# Tuning a nanobody against a DUF7683 domain-containing protein

The target was a DUF7683 domain-containing protein from an Alphaproteobacteria bacterium, or possibly one domain of it: MVEIERYIAVFNRDGFGDEFLVQELPLPDIPLLELQKLFSIAGDNPMYDCYPITIANVSFFKKWVDQEFNFERYEYFLECSAKS

The starting binder was a nanobody (VHH): QVQLVESGGGLVQPGGSLRLSCAASGSGRRLRTAGWYRQAPGEQRESVASMTPGGTQIYADSVKGRFTISRDNAKNTVALQMNSLKPEDTAVYYCHAKVKVGPYISDYWGQGTQVTVSS

The predicted pose of the binder on its target:
């Protein structure tokens, strides 16, 4: 079991710059069950991969971040990193 | 899988300039920190310059003001502009990246390119 920190990774959409990470937006500890439910992920999956944040699910993330989302310019992914 | 491909090394006179380039094949979205290390014969490999995901540039004291690291926004490349080169800059220069694989960050290295500064 790995202790992790979750965040929103922000990337340029195709045609708006390079593929490199633009920014990370930290997230608080969101219950894993809520994320699994949001993305239709099985209960035994710890969600260590990246998951697209889109117009269809962005309202969930607006509860946790005070961030203007611009899907015409950027792509957003739920990601995590192992703590230290 | 990310592969790092270096170019731009060579032989140059003291006071001259070289530009190293590192192309990251695969997904650039997994790159976090990218930069350059160097190793002279009989020495430990040392960091030369790096760039964090937000674009912060970090340099070794011995190269500040002479070397500039940059990213090419139209290509997934990291470049090192080396000006006012000195014989002590002679080394094999390695492209380095920290790459996200799941929740982990791993180090990836290029094959190295020789830079020789000699009269």
């Amino acid at each position: 079991m790995v202790e992790i920190e979750r965040y929103i990774a922000v990337f340029n959409r195709d045609g708006f710059g390079d593929e490199f990470l633009v920014q990370e937006l930290p997230l608080p500890d969101i219950p894993l069950l809520e994320l699994q439910k949001l993305f239709s992920i099985a209960g035994d999956n710890p969600m260590y991969d990246c998951y697209p944040i889109t117009i269809a699910n962005v309202s969930f993330f607006k509860k946790w971040v005070d961030q203007e989302f611009n899907f015409e310019r950027y792509e957003y992914f739920l990601e995590c990193s192992a703590k230290s | 899988q990310v592969q790092l491909v270096e170019s731009g090394g060579g032989l140059v006179q003291p006071g001259g300039s070289l530009r190293l380039s590192c192309a990251a094949s695969g997904s650039g979205r997994r790159l976090r920190t990218a930069g350059w290390y160097r190793q002279a014969p009989g020495e430990q490999r040392e960091s030369v310059a790096s760039m964090t995901p937000g674009g912060t540039q970090i340099y070794a004291d011995s190269v500040k003001g002479r070397f500039t690291i940059s990213r090419d926004n139209a290509k997934n490349t990291v470049a090192l502009q080396m000006n006012s080169l000195k014989p002590e800059d002679t080394a094999v220069y390695y492209c380095h990246a920290k790459v996200k694989v799941g929740p982990y960050i791993s180090d990836y290295w290029g094959q190295g390119t020789q830079v020789t500064v000699s009269s």

The site combined target strands carrying F11, E75, F77 and E79 through A82 with loops carrying F20, L21 and Y48. In the binder's CDR1, R29 lay against target F11 and F77 and formed a salt bridge with target E75, while R32 paired with target E79. Binder L31 and framework R71 met target F20, and P53 in CDR2 met target L21. In CDR3, K100, P103 and Y104 ran along target E79 through A82.

Numbering is sequential along each chain and follows no antibody scheme, and residues belong to the binder unless identified as the target's. None of these binders was made or assayed, so all structures and binding effects are computed predictions.

## 1. P103R

P103R, in CDR3, was predicted to diminish binding. Proline had rested against target Y48 and S81, with a backbone hydrogen bond to target A82. The arginine candidate could not be placed reliably, so it is only an inference that a long, charged side chain suited this spot poorly. The starting design remained the current lead.

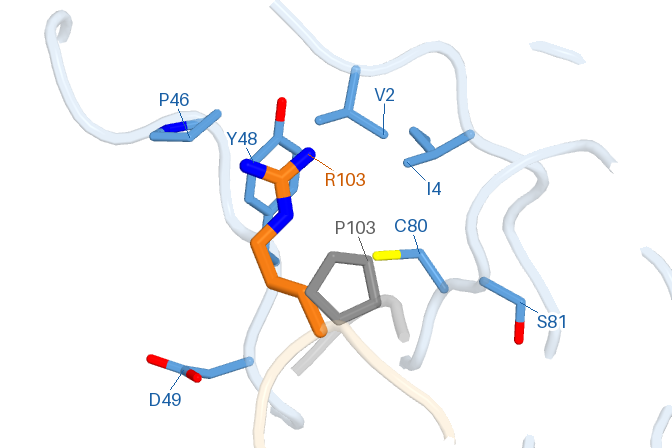
P103R laid onto the earlier pose near target Y48, C80 and S81, with the old side chain gray, the new one orange and target residues blue. These views use one predicted model apiece and draw its polar contacts as dashes; only those that persist from model to model count as bonds in the text.

## 2. P103I

P103I was predicted to improve binding and became the current lead. Isoleucine kept proline's contacts, including the backbone hydrogen bond, and extended its packing to target C80 and A82. A branched hydrophobic side chain probably covered this patch more fully, outweighing the loss of K100's packing against target E79.

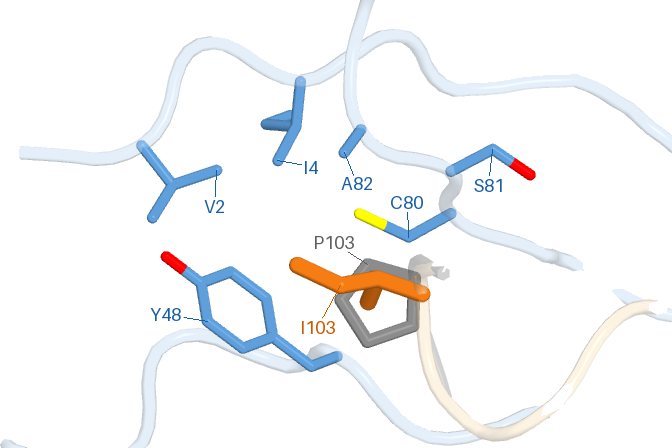
P103I beside target Y48, C80, S81 and A82.

## 3. L31M

The CDR1 substitution L31M ranked lower and was dropped. Both side chains lay against target F20, but K100 lost a hydrogen bond to target S81. Flexible, unbranched methionine may have fitted the aromatic ring less snugly than leucine.

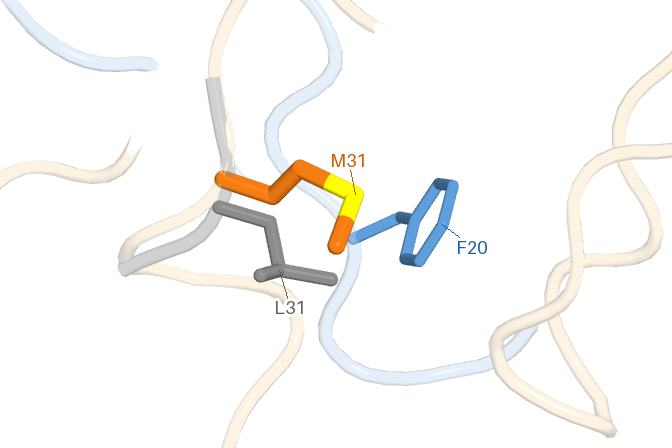
L31M beside target F20.

## 4. S27K/G102M

S27K/G102M left predicted binding essentially unchanged, and the current lead stayed. In CDR1, serine had only grazed target E19, and lysine found no lasting partner despite its opposite charge. In CDR3, glycine and methionine alike merely brushed target C80. Both positions appeared peripheral to the interface.

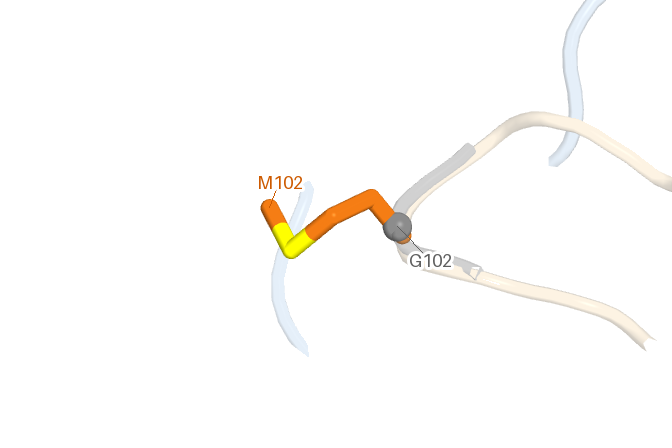
G102M, with no target residue near enough to be drawn.

## 5. A34I

A34I, in CDR1, was expected to help, and it joined P103I in the current lead. Neither side chain made a stable target contact, so direct packing did not explain the gain. Elsewhere, G54 acquired a backbone hydrogen bond with target L21, suggesting that the larger residue adjusted the binder's own loops.

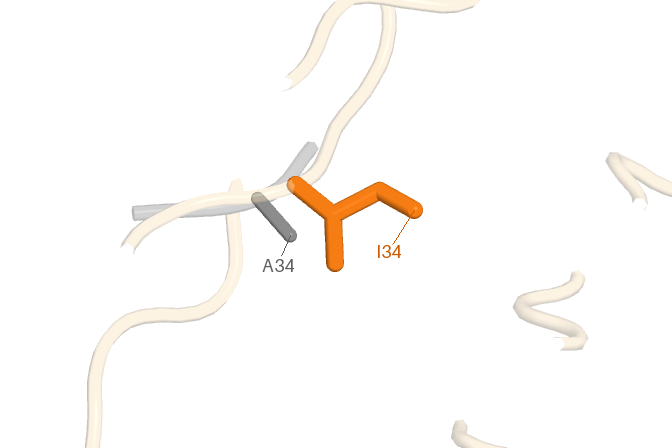
A34I, with no target residue within drawing distance.

## 6. I103P

The reversion I103P was predicted to impair binding severely. It removed the isoleucine that spanned target Y48, C80, S81 and A82, and no dependable pose emerged. Proline had been accommodated in the starting design, so the size of the drop was hard to explain, but its direction agreed with candidate 2. Isoleucine was retained.

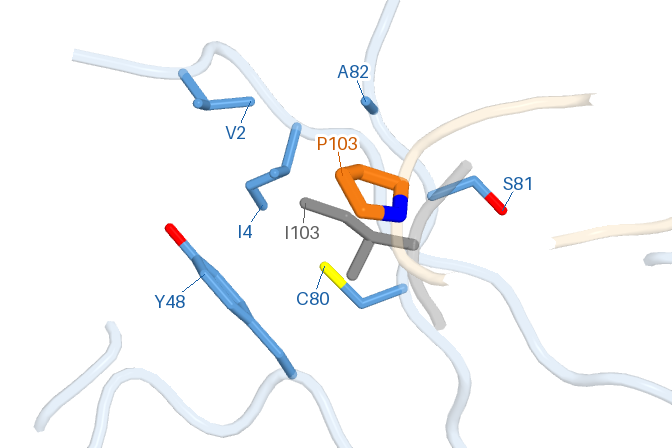
I103P laid onto the earlier pose near target Y48, C80, S81 and A82.

## 7. L31I

With L31I, the candidate ranked about level with the current lead, which kept leucine. Isoleucine preserved the contact with target F20. Taken with L31M, this suggested that either branched isomer suited the ring better than methionine did.

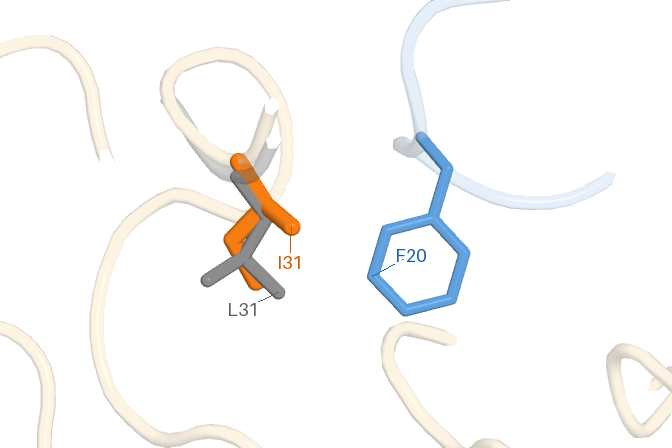
L31I beside target F20.

## 8. G28I/R29G

G28I/R29G, in CDR1, ranked far lower and was discarded. G28 had only skimmed target E19 and F20, whereas R29 had engaged the target's F11 ring, N12 backbone and E75 carboxylate. The new complex was too uncertain to interpret. Losing arginine was a plausible cause, although this pair could not separate the two substitutions.

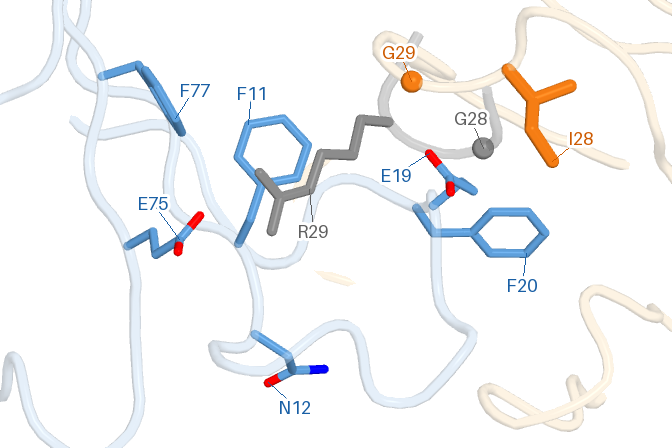
G28I/R29G near target F11, N12, E19, F20 and E75.

## 9. G54N/K100R

G54N/K100R was expected to hurt and was not kept. In CDR2, G54 had formed backbone hydrogen bonds with target L21 and V22, but asparagine scarcely reached the latter. In CDR3, arginine kept lysine's bond to the target C80 backbone and lost the one to target S81. It also gained a hydrogen bond to target Y7, plus packing and a salt bridge with target E79. Those additions may have been outweighed by the lost backbone pairing, though neither substitution was tried alone.

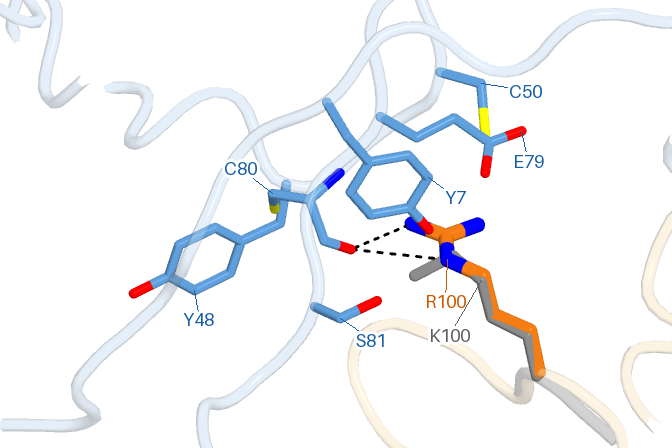
K100R among target Y7, E79, C80 and S81.

## 10. R30G/G54R

R30G/G54R was predicted to diminish binding sharply, leaving the current lead in place. Glycine at position 30 removed a CDR1 salt bridge with target E79, while R54 traded the backbone bonds for glancing contact with target V22 and Q23. R29 also lost its bond to target N12, although K100 gained packing against target S81. Both replacements of G54 had thus coincided with lost backbone pairing, perhaps because glycine allows a conformation that other residues resist.

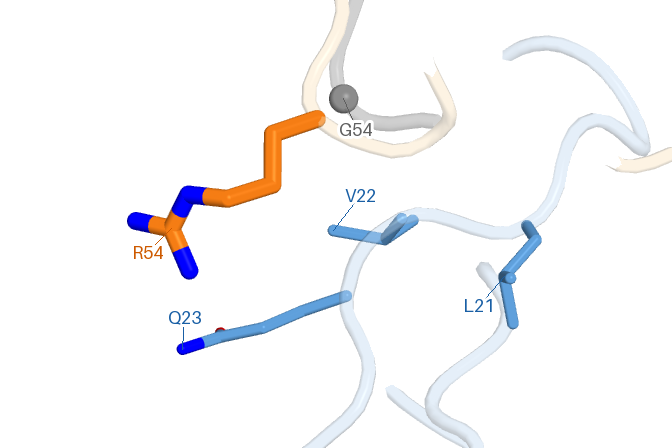
G54R beside target L21, V22 and Q23.

## 11. R29L

R29L ranked far below the current lead and was set aside. Arginine had combined packing against target F11 with a hydrogen bond to the target N12 backbone and a salt bridge to target E75. Leucine gave no trustworthy pose. Because its side chain can pack but can form neither polar interaction, hydrophobic contact alone seemed insufficient here.

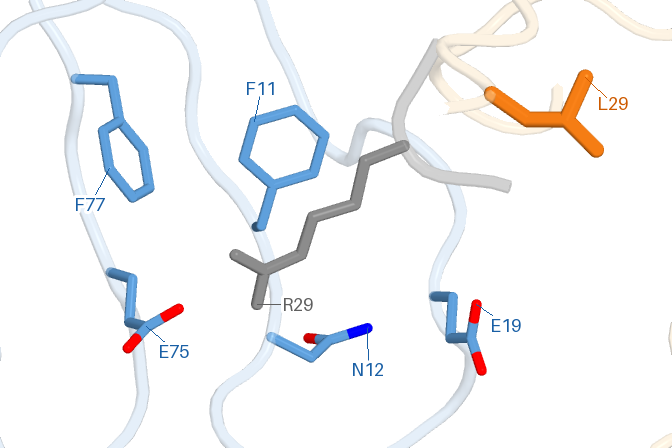
R29L laid onto the earlier pose near target F11, N12 and E75.

## 12. G28V/P53A

G28V/P53A was predicted to boost binding greatly, and both substitutions entered the current lead. Valine settled against target E19 and F20, which glycine had hardly reached. Alanine retained proline's contact with target L21 and added target Q23.

The changes spread further: I34 and framework V78 now met target F20, and framework N76 bonded to the target E19 backbone, although G54 lost its bond to target L21. The binder appeared to close more fully around this target loop, but the credit could not be divided between the substitutions.

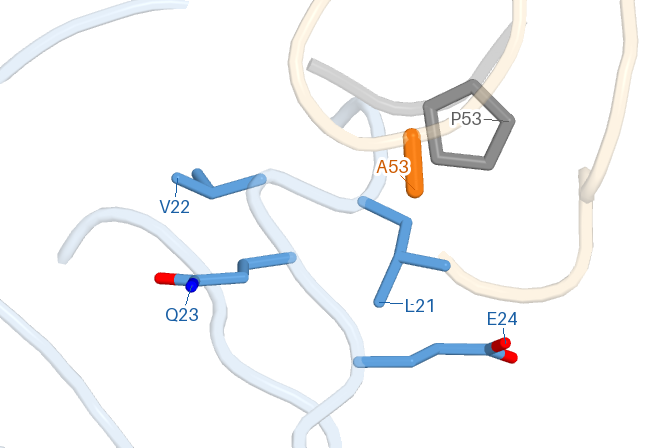
P53A beside target L21, V22, Q23 and E24.

## 13. I34W

I34W was predicted to impair binding, so isoleucine stayed. Tryptophan still touched target F20, as N73 and N76 now did, and N73 gained a hydrogen bond to target D18. However, L31 lost target F20, and R29 lost its polar links to target N12 and E75. The bulky indole probably displaced neighboring parts of CDR1.

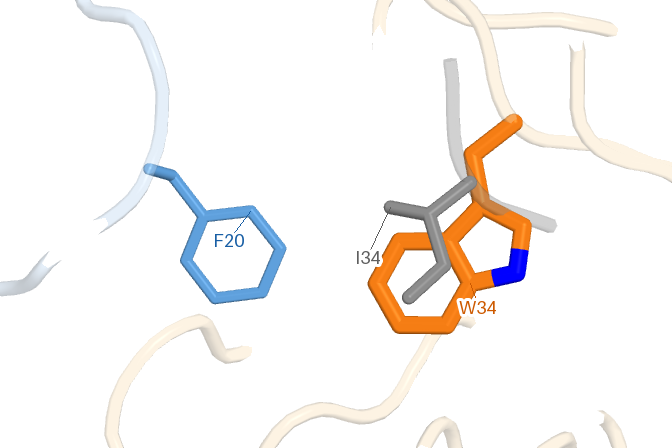
I34W beside target F20.

## 14. R32Y

The CDR1 substitution R32Y was expected to hurt badly and was rejected. Arginine had lain against target L21 while forming salt bridges with target E24 and E79. Tyrosine packed against target Y7, L21 and E24 and hydrogen-bonded to the first, but it carried no charge. K100 picked up a salt bridge with target E79 while exchanging its hydrogen bond to target S81 for packing. This acidic patch apparently favored a positive charge at position 32 over added aromatic surface.

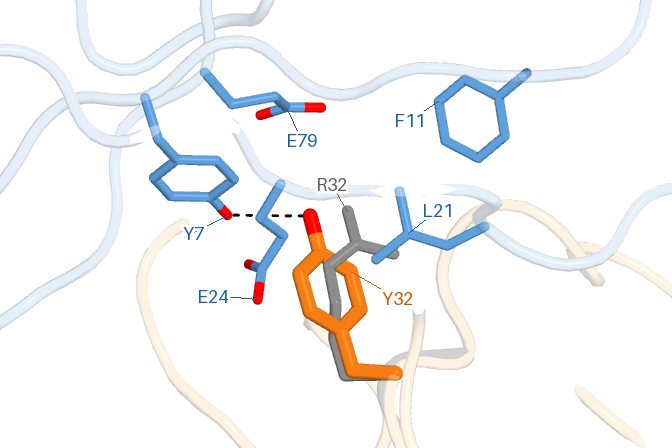
R32Y among target Y7, L21, E24 and E79.

## 15. V28L

V28L ranked much lower, and valine was kept. Leucine still met target E19 but no longer target F20. N76 also lost a hydrogen bond to target E19, while R71 gained contact with target D18. For so conservative a change, the large penalty suggested a tight space suited to valine's shorter, beta-branched shape.

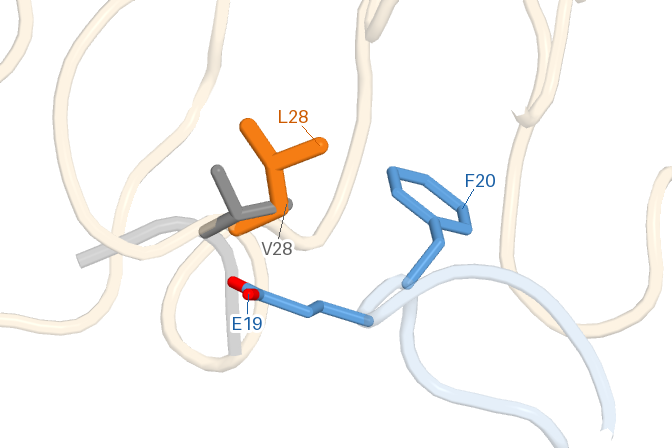
V28L beside target E19 and F20.

## 16. V28K/A53H

V28K/A53H was predicted to diminish binding substantially and was not adopted. Lysine maintained contact with target E19 and F20 but formed no salt bridge, and histidine kept target L21 while losing target Q23. G54 regained its bond to target L21, but N76 lost its packing and backbone bond with target E19, and R29 its bond to target N12. Either larger side chain could have disturbed the close fit.

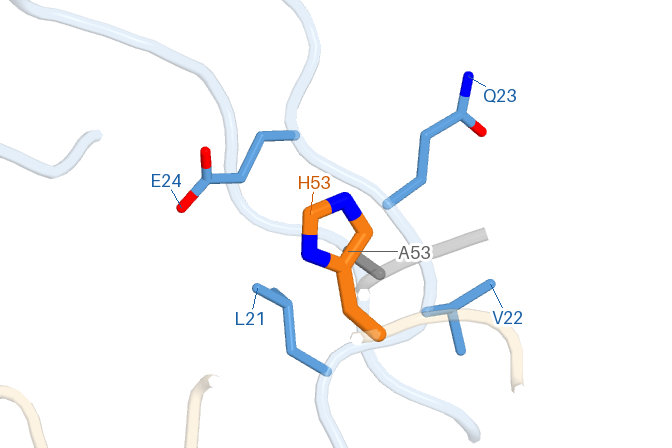
A53H beside target L21, V22, Q23 and E24.

## 17. K100L/Y104L

The CDR3 pair K100L/Y104L ranked far lower, and the current lead stood. Lysine had lain along target E79 and hydrogen-bonded to the target's C80 backbone and S81, whereas leucine only grazed the glutamate. At position 104, leucine lost tyrosine's packing against target A82. Contacts from R29, I34 and N76 also disappeared, suggesting a wider shift that could not be assigned to either substitution.

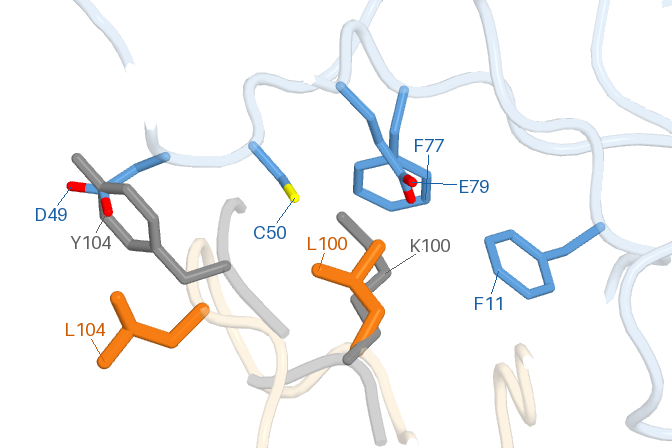
K100L/Y104L near target D49, C50 and E79, with the old binder laid onto the new pose.

## 18. R29D

R29D was expected to hurt severely and was discarded. It removed the arginine that had engaged target F11, N12 and E75, and no reliable pose resulted. Aspartate might have repelled target E75, but neutral leucine had also fared badly, so losing arginine's reach and polar bonds was the simpler inference.

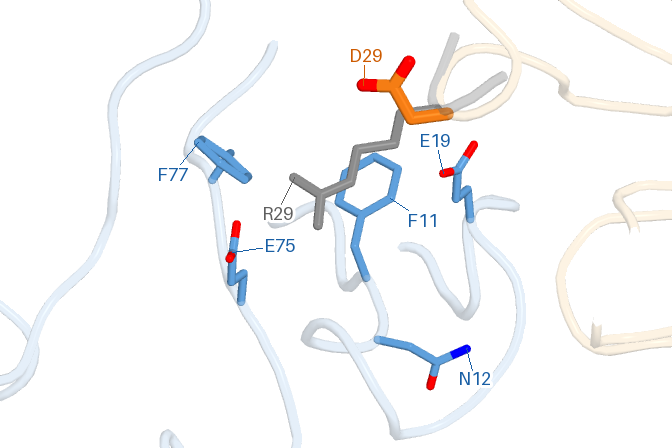
R29D near target F11, N12, E75 and F77.

## The final design and what the target favors

The best design carried G28V/A34I/P53A/P103I: QVQLVESGGGLVQPGGSLRLSCAASGSVRRLRTIGWYRQAPGEQRESVASMTAGGTQIYADSVKGRFTISRDNAKNTVALQMNSLKPEDTAVYYCHAKVKVGIYISDYWGQGTQVTVSS

It ranked far higher than the starting nanobody, and its interface was predicted with confidence.

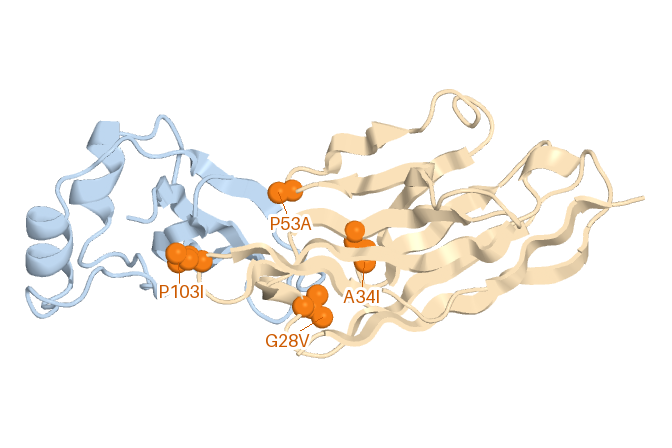
The whole final complex, with the target pale blue, the binder pale orange and side chains that differ from the start as orange spheres.

The predictions favor positive charge opposite the target's acidic strands, with R29 facing target E75 and R32 between target E24 and E79. Around target F20, they favor closely fitted aliphatic side chains: valine at 28, leucine or isoleucine at 31 and isoleucine at 34, supported by framework A24, R71 and V78. In CDR3, they favor isoleucine at 103 against target Y48 and C80 through A82.

Less certainly, because the evidence came from paired substitutions, they favor small A53 and G54 beside target L21 through Q23, a hydrogen-bonding lysine at 100 and tyrosine at 104. They argue against replacing R29 or R32, lengthening residue 28, or placing methionine at 31, tryptophan at 34, or arginine or proline at 103. Extra contacts were repeatedly a poor trade in these models when they came at the cost of established salt bridges.